User: The target is a DUF3806 domain-containing protein from Eubacteriales, possibly just one domain of it.

Target sequence: MDRLERIFKEASLRAVIFSKKNLGINLDFTEESLGIVDEILEVFHRANEAEEVDDDRLLDLSMTFGGYLGEVISKNIGGDWEENDGKMIFLKVNEKKVLPLNIIYKRINIGERASVERWYNKFKEKL

Starting minibinder, 74 residues: DYDKHALDELRGRTKDKNPNGKPYSMLDKHDPSELEILRKQLKEGKEKDDEILEELGDEDAGFEAFHKLDEYDN

Co-folded model of the target and the binder:
Amino acid sequence: MDRLERIFKEASLRAVIFSKKNLGINLDFTEESLGIVDEILEVFHRANEAEEVDDDRLLDLSMTFGGYLGEVISKNIGGDWEENDGKMIFLKVNEKKVLPLNIIYKRINIGERASVERWYNKFKEKL
Amino acid sequence: DYDKHALDELRGRTKDKNPNGKPYSMLDKHDPSELEILRKQLKEGKEKDDEILEELGDEDAGFEAFHKLDEYDN
Repeated sequence: MDRLERIFKEASLRAVIFSKKNLGINLDFTEESLGIVDEILEVFHRANEAEEVDDDRLLDLSMTFGGYLGEVISKNIGGDWEENDGKMIFLKVNEKKVLPLNIIYKRINIGERASVERWYNKFKEKL
Repeated sequence: DYDKHALDELRGRTKDKNPNGKPYSMLDKHDPSELEILRKQLKEGKEKDDEILEELGDEDAGFEAFHKLDEYDN
């Protein structure tokens, strides 16, 4: 397992452990679980609107739940984590570069209009 | 199903009550150069999202933003 895949697989497991321990939620890497992720991220969205989430926390959440999103994509569609000359870290799915961490970051910043589940369903339709 | 009270408690714990502010942080274990790549990547993505939302207004902006996220290297 290469370094990036190890990092984000660990991040995905942190999301699962966090959800189980703190919320009583069993995240199971199904596509359906992304609706639950949206509900969790709504809590962080509201906290972010209240200025209770600093930049380091946003990065940490984006890595944690972005790793989970990346694992859902990888398990249900495919893809490999890649880095582009130290400029961008992404999941390569076929010919597309997907940015799971950015998708989570956007959901926390923008809110429900940037739903992770809606993004995923539209992404799948375009494949 | 999930417990909404646990989610509200989580929101309370995201306030600055923890000395490091991140009780489940990955940031302390990762290569600083990778973290800087990710910080820049997230910030640049947000700037693009903000521009899209400003142009599209409040209604269907979320749908167009979804499409912009998967247009890298078509």

What is the site like?

Model: It is mostly helical, with some strands and loops, and mixes hydrophobic and charged side chains. Every structure and binding effect discussed here is computed, not measured.

User: What does S25N do to the binder?

Model: S25 is in a loop, with unknown contacts because the starting design, our template, cannot be placed reliably on the target. The edit is predicted to be harmless but brings no gain, and the placement stays uncertain.

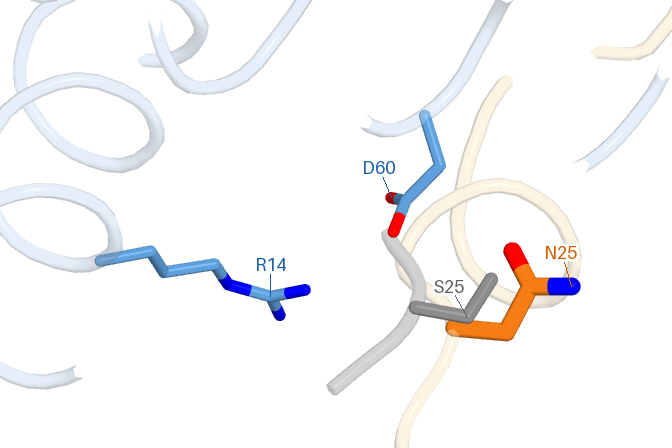
S25N near target R14 and D60, with the old side chain gray, the new one orange and target residues blue. These views use one predicted model apiece and draw its polar contacts as dashes; some don't hold up in repeat predictions, and the text doesn't count them.

User: And Y24F?

Model: This loop tyrosine also has no known partners. Removing its hydroxyl is predicted to be neutral, and no clear pose emerges.

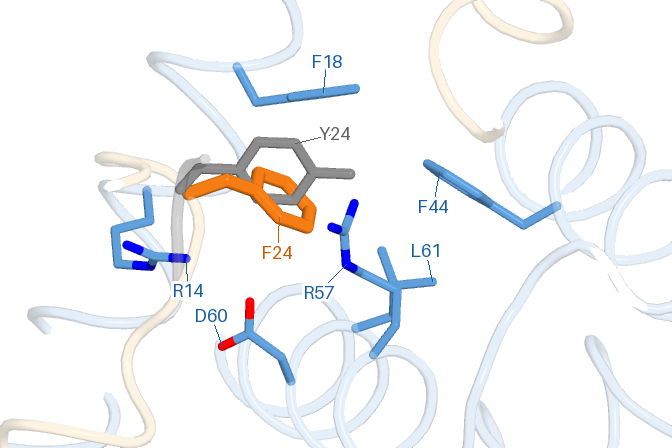
Y24F with target R14, F18, F44 and R57.

User: What about L10M?

Model: L10 lies in helix 1, its contacts unresolved. The more flexible methionine makes no predicted difference.

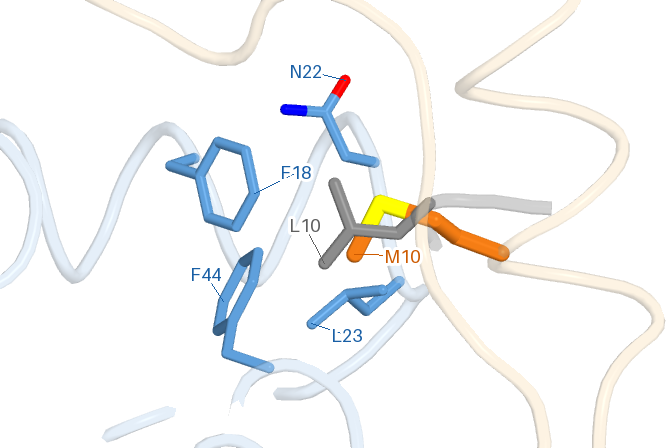
L10M with target F18, N22, L23 and F44.

User: T14S?

Model: T14 is another loop residue without assignable contacts. Serine is predicted to be harmless, leaving the pose unsettled.

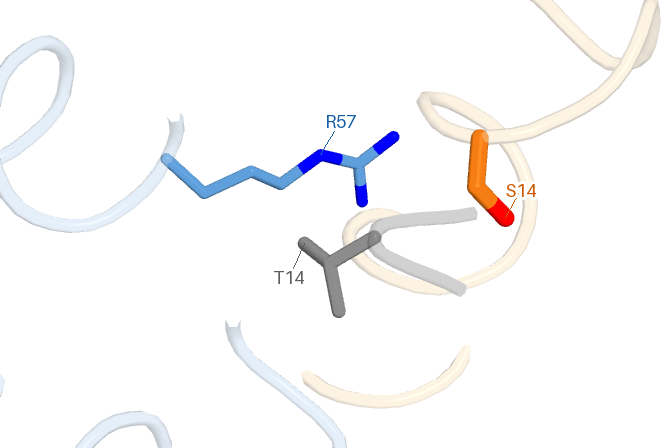
T14S with target R57, the old binder overlaid on the new pose.

User: How does L10Y/F66D fare?

Model: These edits replace hydrophobic residues of uncertain role in helices 1 and 3. The prediction is neutral, with no dependable structure to interpret.

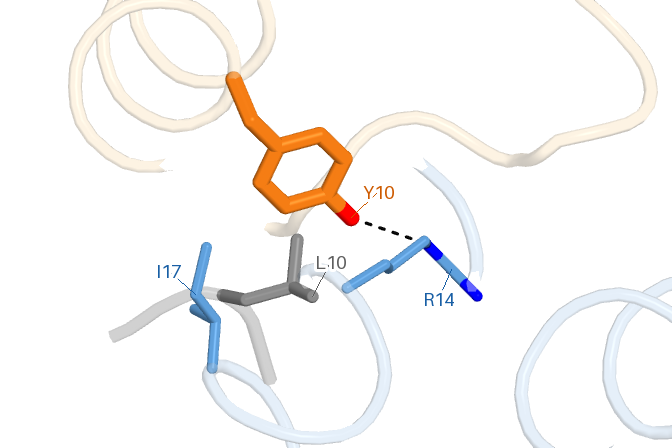
L10Y with target R14 and I17, the old binder overlaid on the new pose.

User: And Q41V?

Model: Q41 sits in helix 2, its partners unclear. This mutant is predicted to be harmful. Valine lacks side-chain hydrogen bonds and suits helices less well, but without a reliable pose either explanation is a guess. The starting design remains the template.

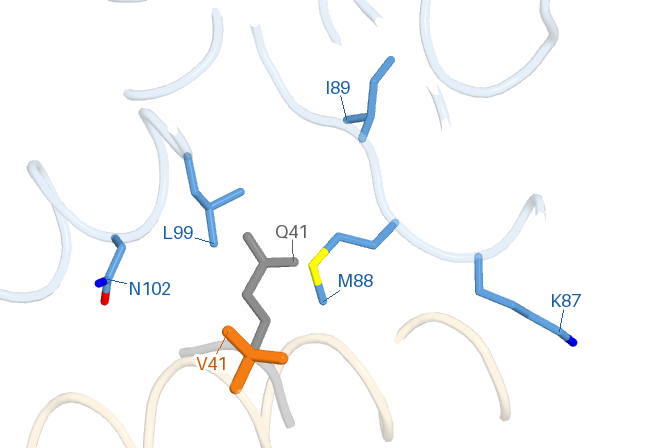
Q41V with target M88, I89, L99 and N102.

User: What about E9F?

Model: E9, in helix 1, has no established contacts. The edit is predicted to be helpful and enters the template. F9 nestles against target R14, F18, F44 and L61, a largely hydrophobic patch that probably suits an aromatic ring better than a carboxylate.

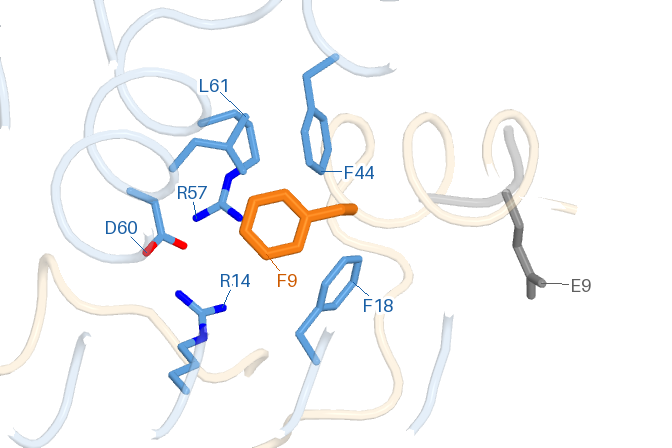
E9F with target R14, F18, F44 and L61, the old binder overlaid on the new pose.

User: Y24F/L27A/F63D/N74D?

Model: In the binder's loops, Y24 hydrogen-bonds to target E10 and R14, L27 touches target D56, L59, D60 and M63, and N74 pairs backbones with target E95. F63, in helix 3, rests on target R118, W119 and K122. Together the edits are predicted to be neutral, so the template stands. F24 loses the E10 bond and A27 keeps only M63, while D63 forms a salt bridge with target R118, and D74 with target K92 and K97. The new charge pairs may offset lost packing.

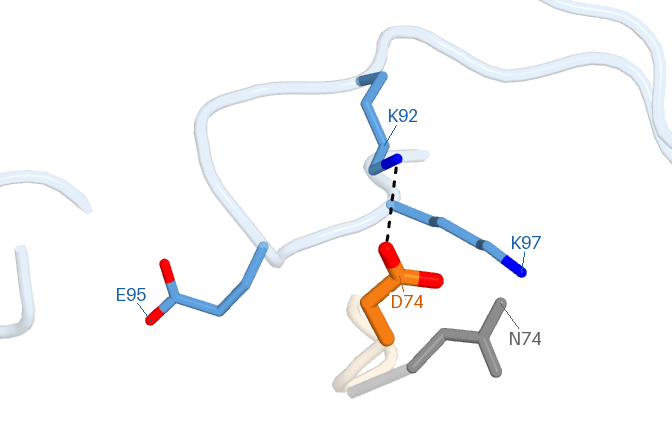
N74D with target K92, E95 and K97.

User: What does H5V do?

Model: H5, in helix 1, touches target N22 and L23 and hydrogen-bonds to the N22 backbone. Valine is predicted to be helpful and is carried forward. It touches only L23, but binder F9 now reaches target R57, and binder L10 target N48. A compact nonpolar side chain may let the helix seat better.

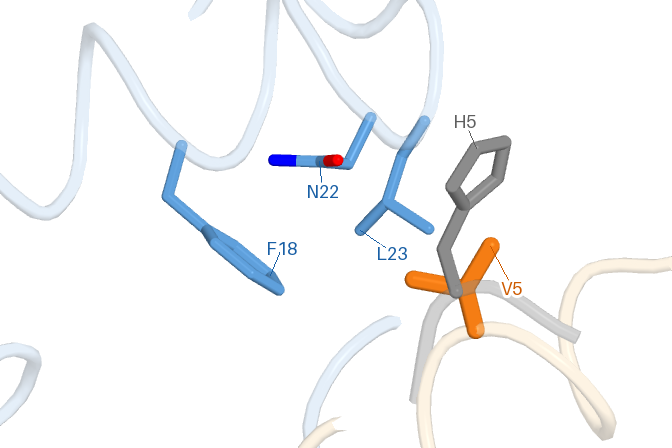
H5V with target F18, N22 and L23.

User: And E34Q?

Model: E34, in helix 2, forms a salt bridge with target R3, touches target I89 and lies near the like charge of target E83. The edit is predicted to be harmless, without improving on the template. Q34 keeps I89 and hydrogen-bonds to E83, so relief from repulsion may balance the lost bridge.

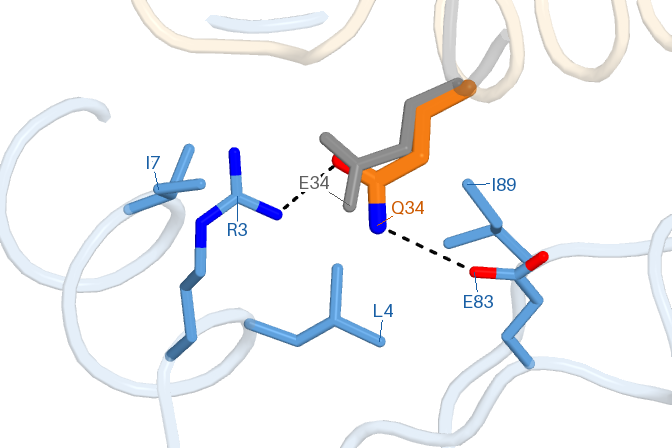
E34Q with target R3, E83 and I89.

User: How about Q41V/F63Q/H67E/Y72M?

Model: Q41 hydrogen-bonds to target N102 and the target I89 backbone. In helix 3, F63 touches target R118, and H67 target A114 and W119. Y72, in the binder's strand, pairs backbones with target K97 and leans on target L99. This mutant is predicted to be very harmful and is dropped. V41 merely grazes L99 and N102, Q63 shifts to target K97, V98 and L99, E67 only brushes K97, and M72 has no lasting contact. Lost hydrogen bonds and strand pairing probably contribute. No single edit can be blamed, though Q41V is also unfavorable alone.

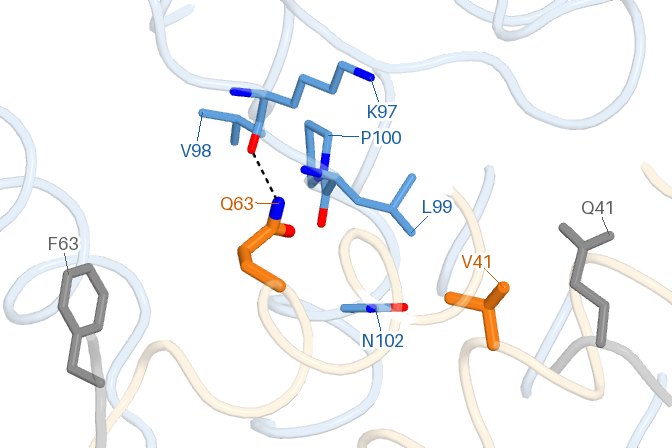
F63Q/Q41V with target K97, V98, L99 and N102, the old binder overlaid on the new pose.

User: H30L/Y72I?

Model: Loop residue H30 touches target I7, F8 and M63, while Y72 meets target K97 and L99. The pair is predicted to be helpful and joins the template. L30 retains I7 and M63, and I72 keeps the K97 backbone bond while contacting target M88. Aliphatic side chains may fit these nonpolar surfaces better, though the two effects cannot be separated.

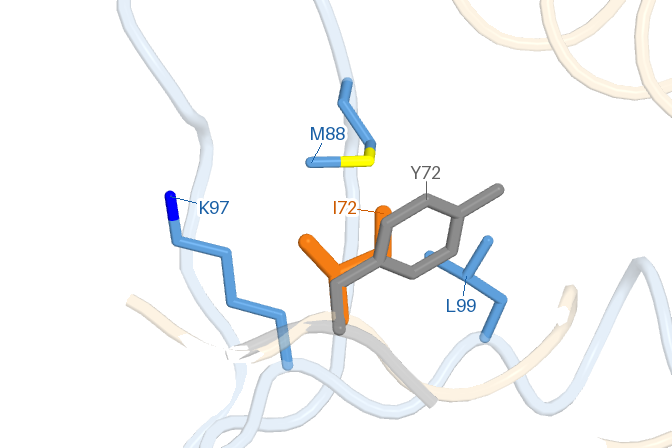
Y72I with target M88, K97 and L99.

User: What about K46R?

Model: K46, in helix 2, lies against target Y105 and N109. The predicted effect is neutral, and lysine stays. Arginine hydrogen-bonds to N109 but leaves Y105, plausibly an even trade.

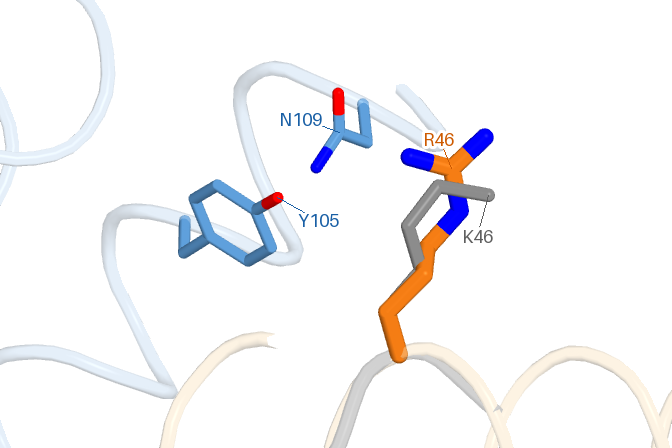
K46R with target Y105 and N109.

User: And G62I?

Model: G62, in helix 3, makes no consistent target contact. Isoleucine is predicted to be helpful and is kept. It only skims target R113, which explains little. Replacing glycine may steady the helix, where binder E59 and D60 gain salt bridges to target R113 and R118, respectively.

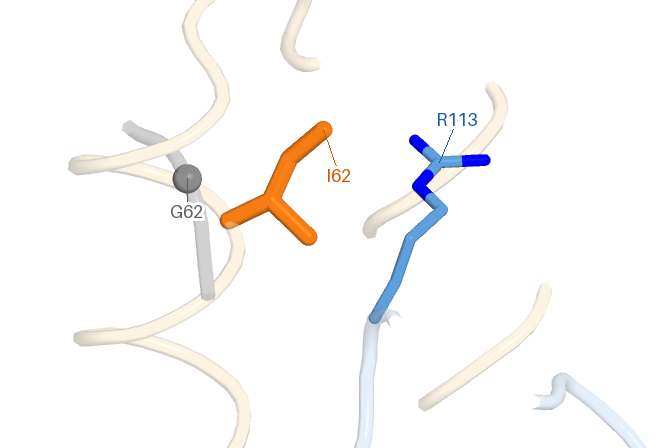
G62I with target R113.

User: How does L42T/F66W/E71V/N74Q fare?

Model: L42, in helix 2, touches target L59, L101, N102 and Y105, and F66 meets target K106, I110 and A114. Strand residue E71 touches target F123 and forms salt bridges with target K96 and K126, while N74 bonds to target E95. Predicted to be helpful, this mutant becomes the template. T42 keeps only L59 and Y105, W66 adds target R113, V71 trades the bridges for contact with target W119, and Q74 keeps the backbone pairing while touching target K97. Better packing by W66 and V71 is plausible, but neither is tested alone.

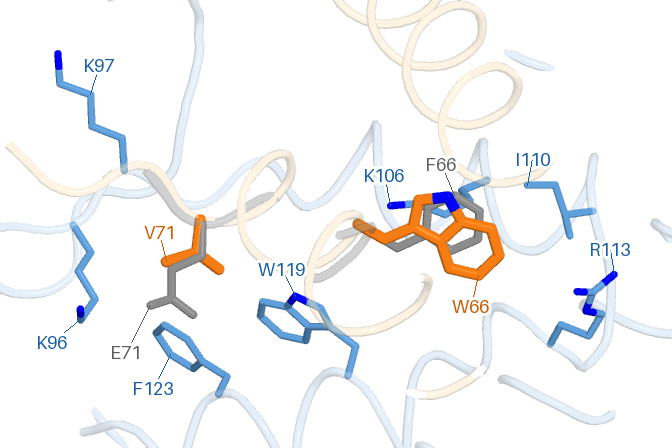
F66W/E71V with target K96, K106, I110, R113, W119 and F123.

User: And Y2A/E34Q/T42L/Q74N?

Model: Y2, in helix 1, touches target L23 and V43 and bonds to the L23 backbone. E34 pairs with target R3, and T42 and Q74 sit as just described. The combination is predicted to be harmless but no better, so the template holds. A2 loses L23, Q34 hydrogen-bonds to target R3 and E83, L42 regains target L101 and N102, and N74 bonds to target E95. Gains and losses may cancel, or these positions may simply be tolerant.

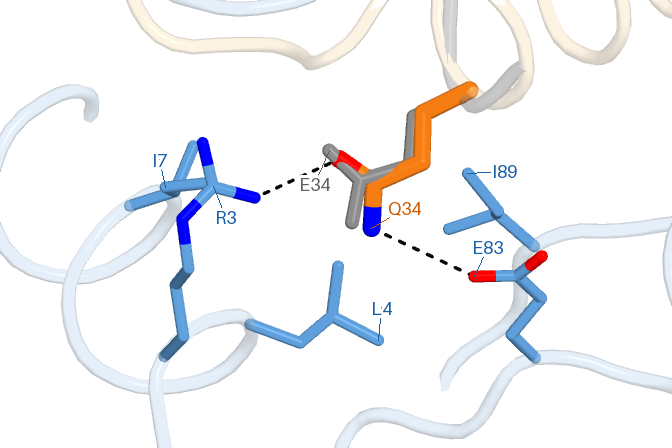
E34Q with target R3, L4, I7, E83 and I89.

User: Which design is best overall?

Model: The one carrying H5V/E9F/H30L/L42T/G62I/F66W/E71V/Y72I/N74Q. It is predicted to be far better than the start, with a confidently modelled interface.

Its sequence: DYDKVALDFLRGRTKDKNPNGKPYSMLDKLDPSELEILRKQTKEGKEKDDEILEELGDEDAIFEAWHKLDVIDQ

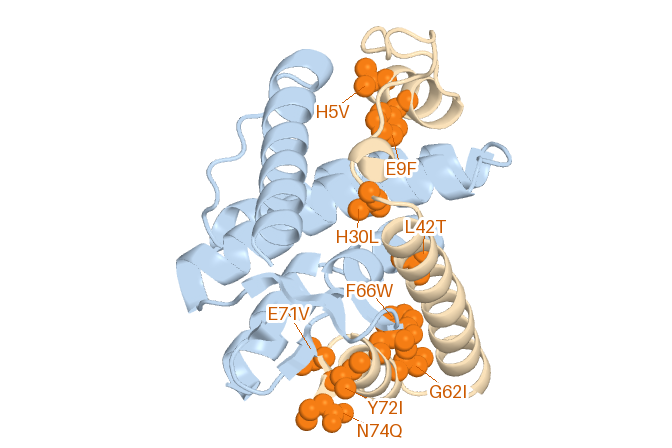
The final complex, with the target pale blue, the binder pale orange and side chains that differ from the start as orange spheres.

User: What does this target want from a binder?

Model: The predictions favor an aromatic ring at binder position 9 against target F18, F44 and L61, a small nonpolar residue at 5 beside target L23, and isoleucine over glycine at 62. Each rests on a single edit.

With less direct support, they favor aliphatic residues at binder positions 30, 71 and 72, facing target I7, W119 and M88 respectively, and a large aromatic at 66 by target I110. The modelled interface also uses backbone pairing with target E95, K97 and L99, and acidic helix 3 residues opposite target R113, R118 and K122.

They argue against glutamate at binder position 9, against valine in place of the hydrogen-bonding Q41, and against combinations that displace helix 3 and break the strand pairing.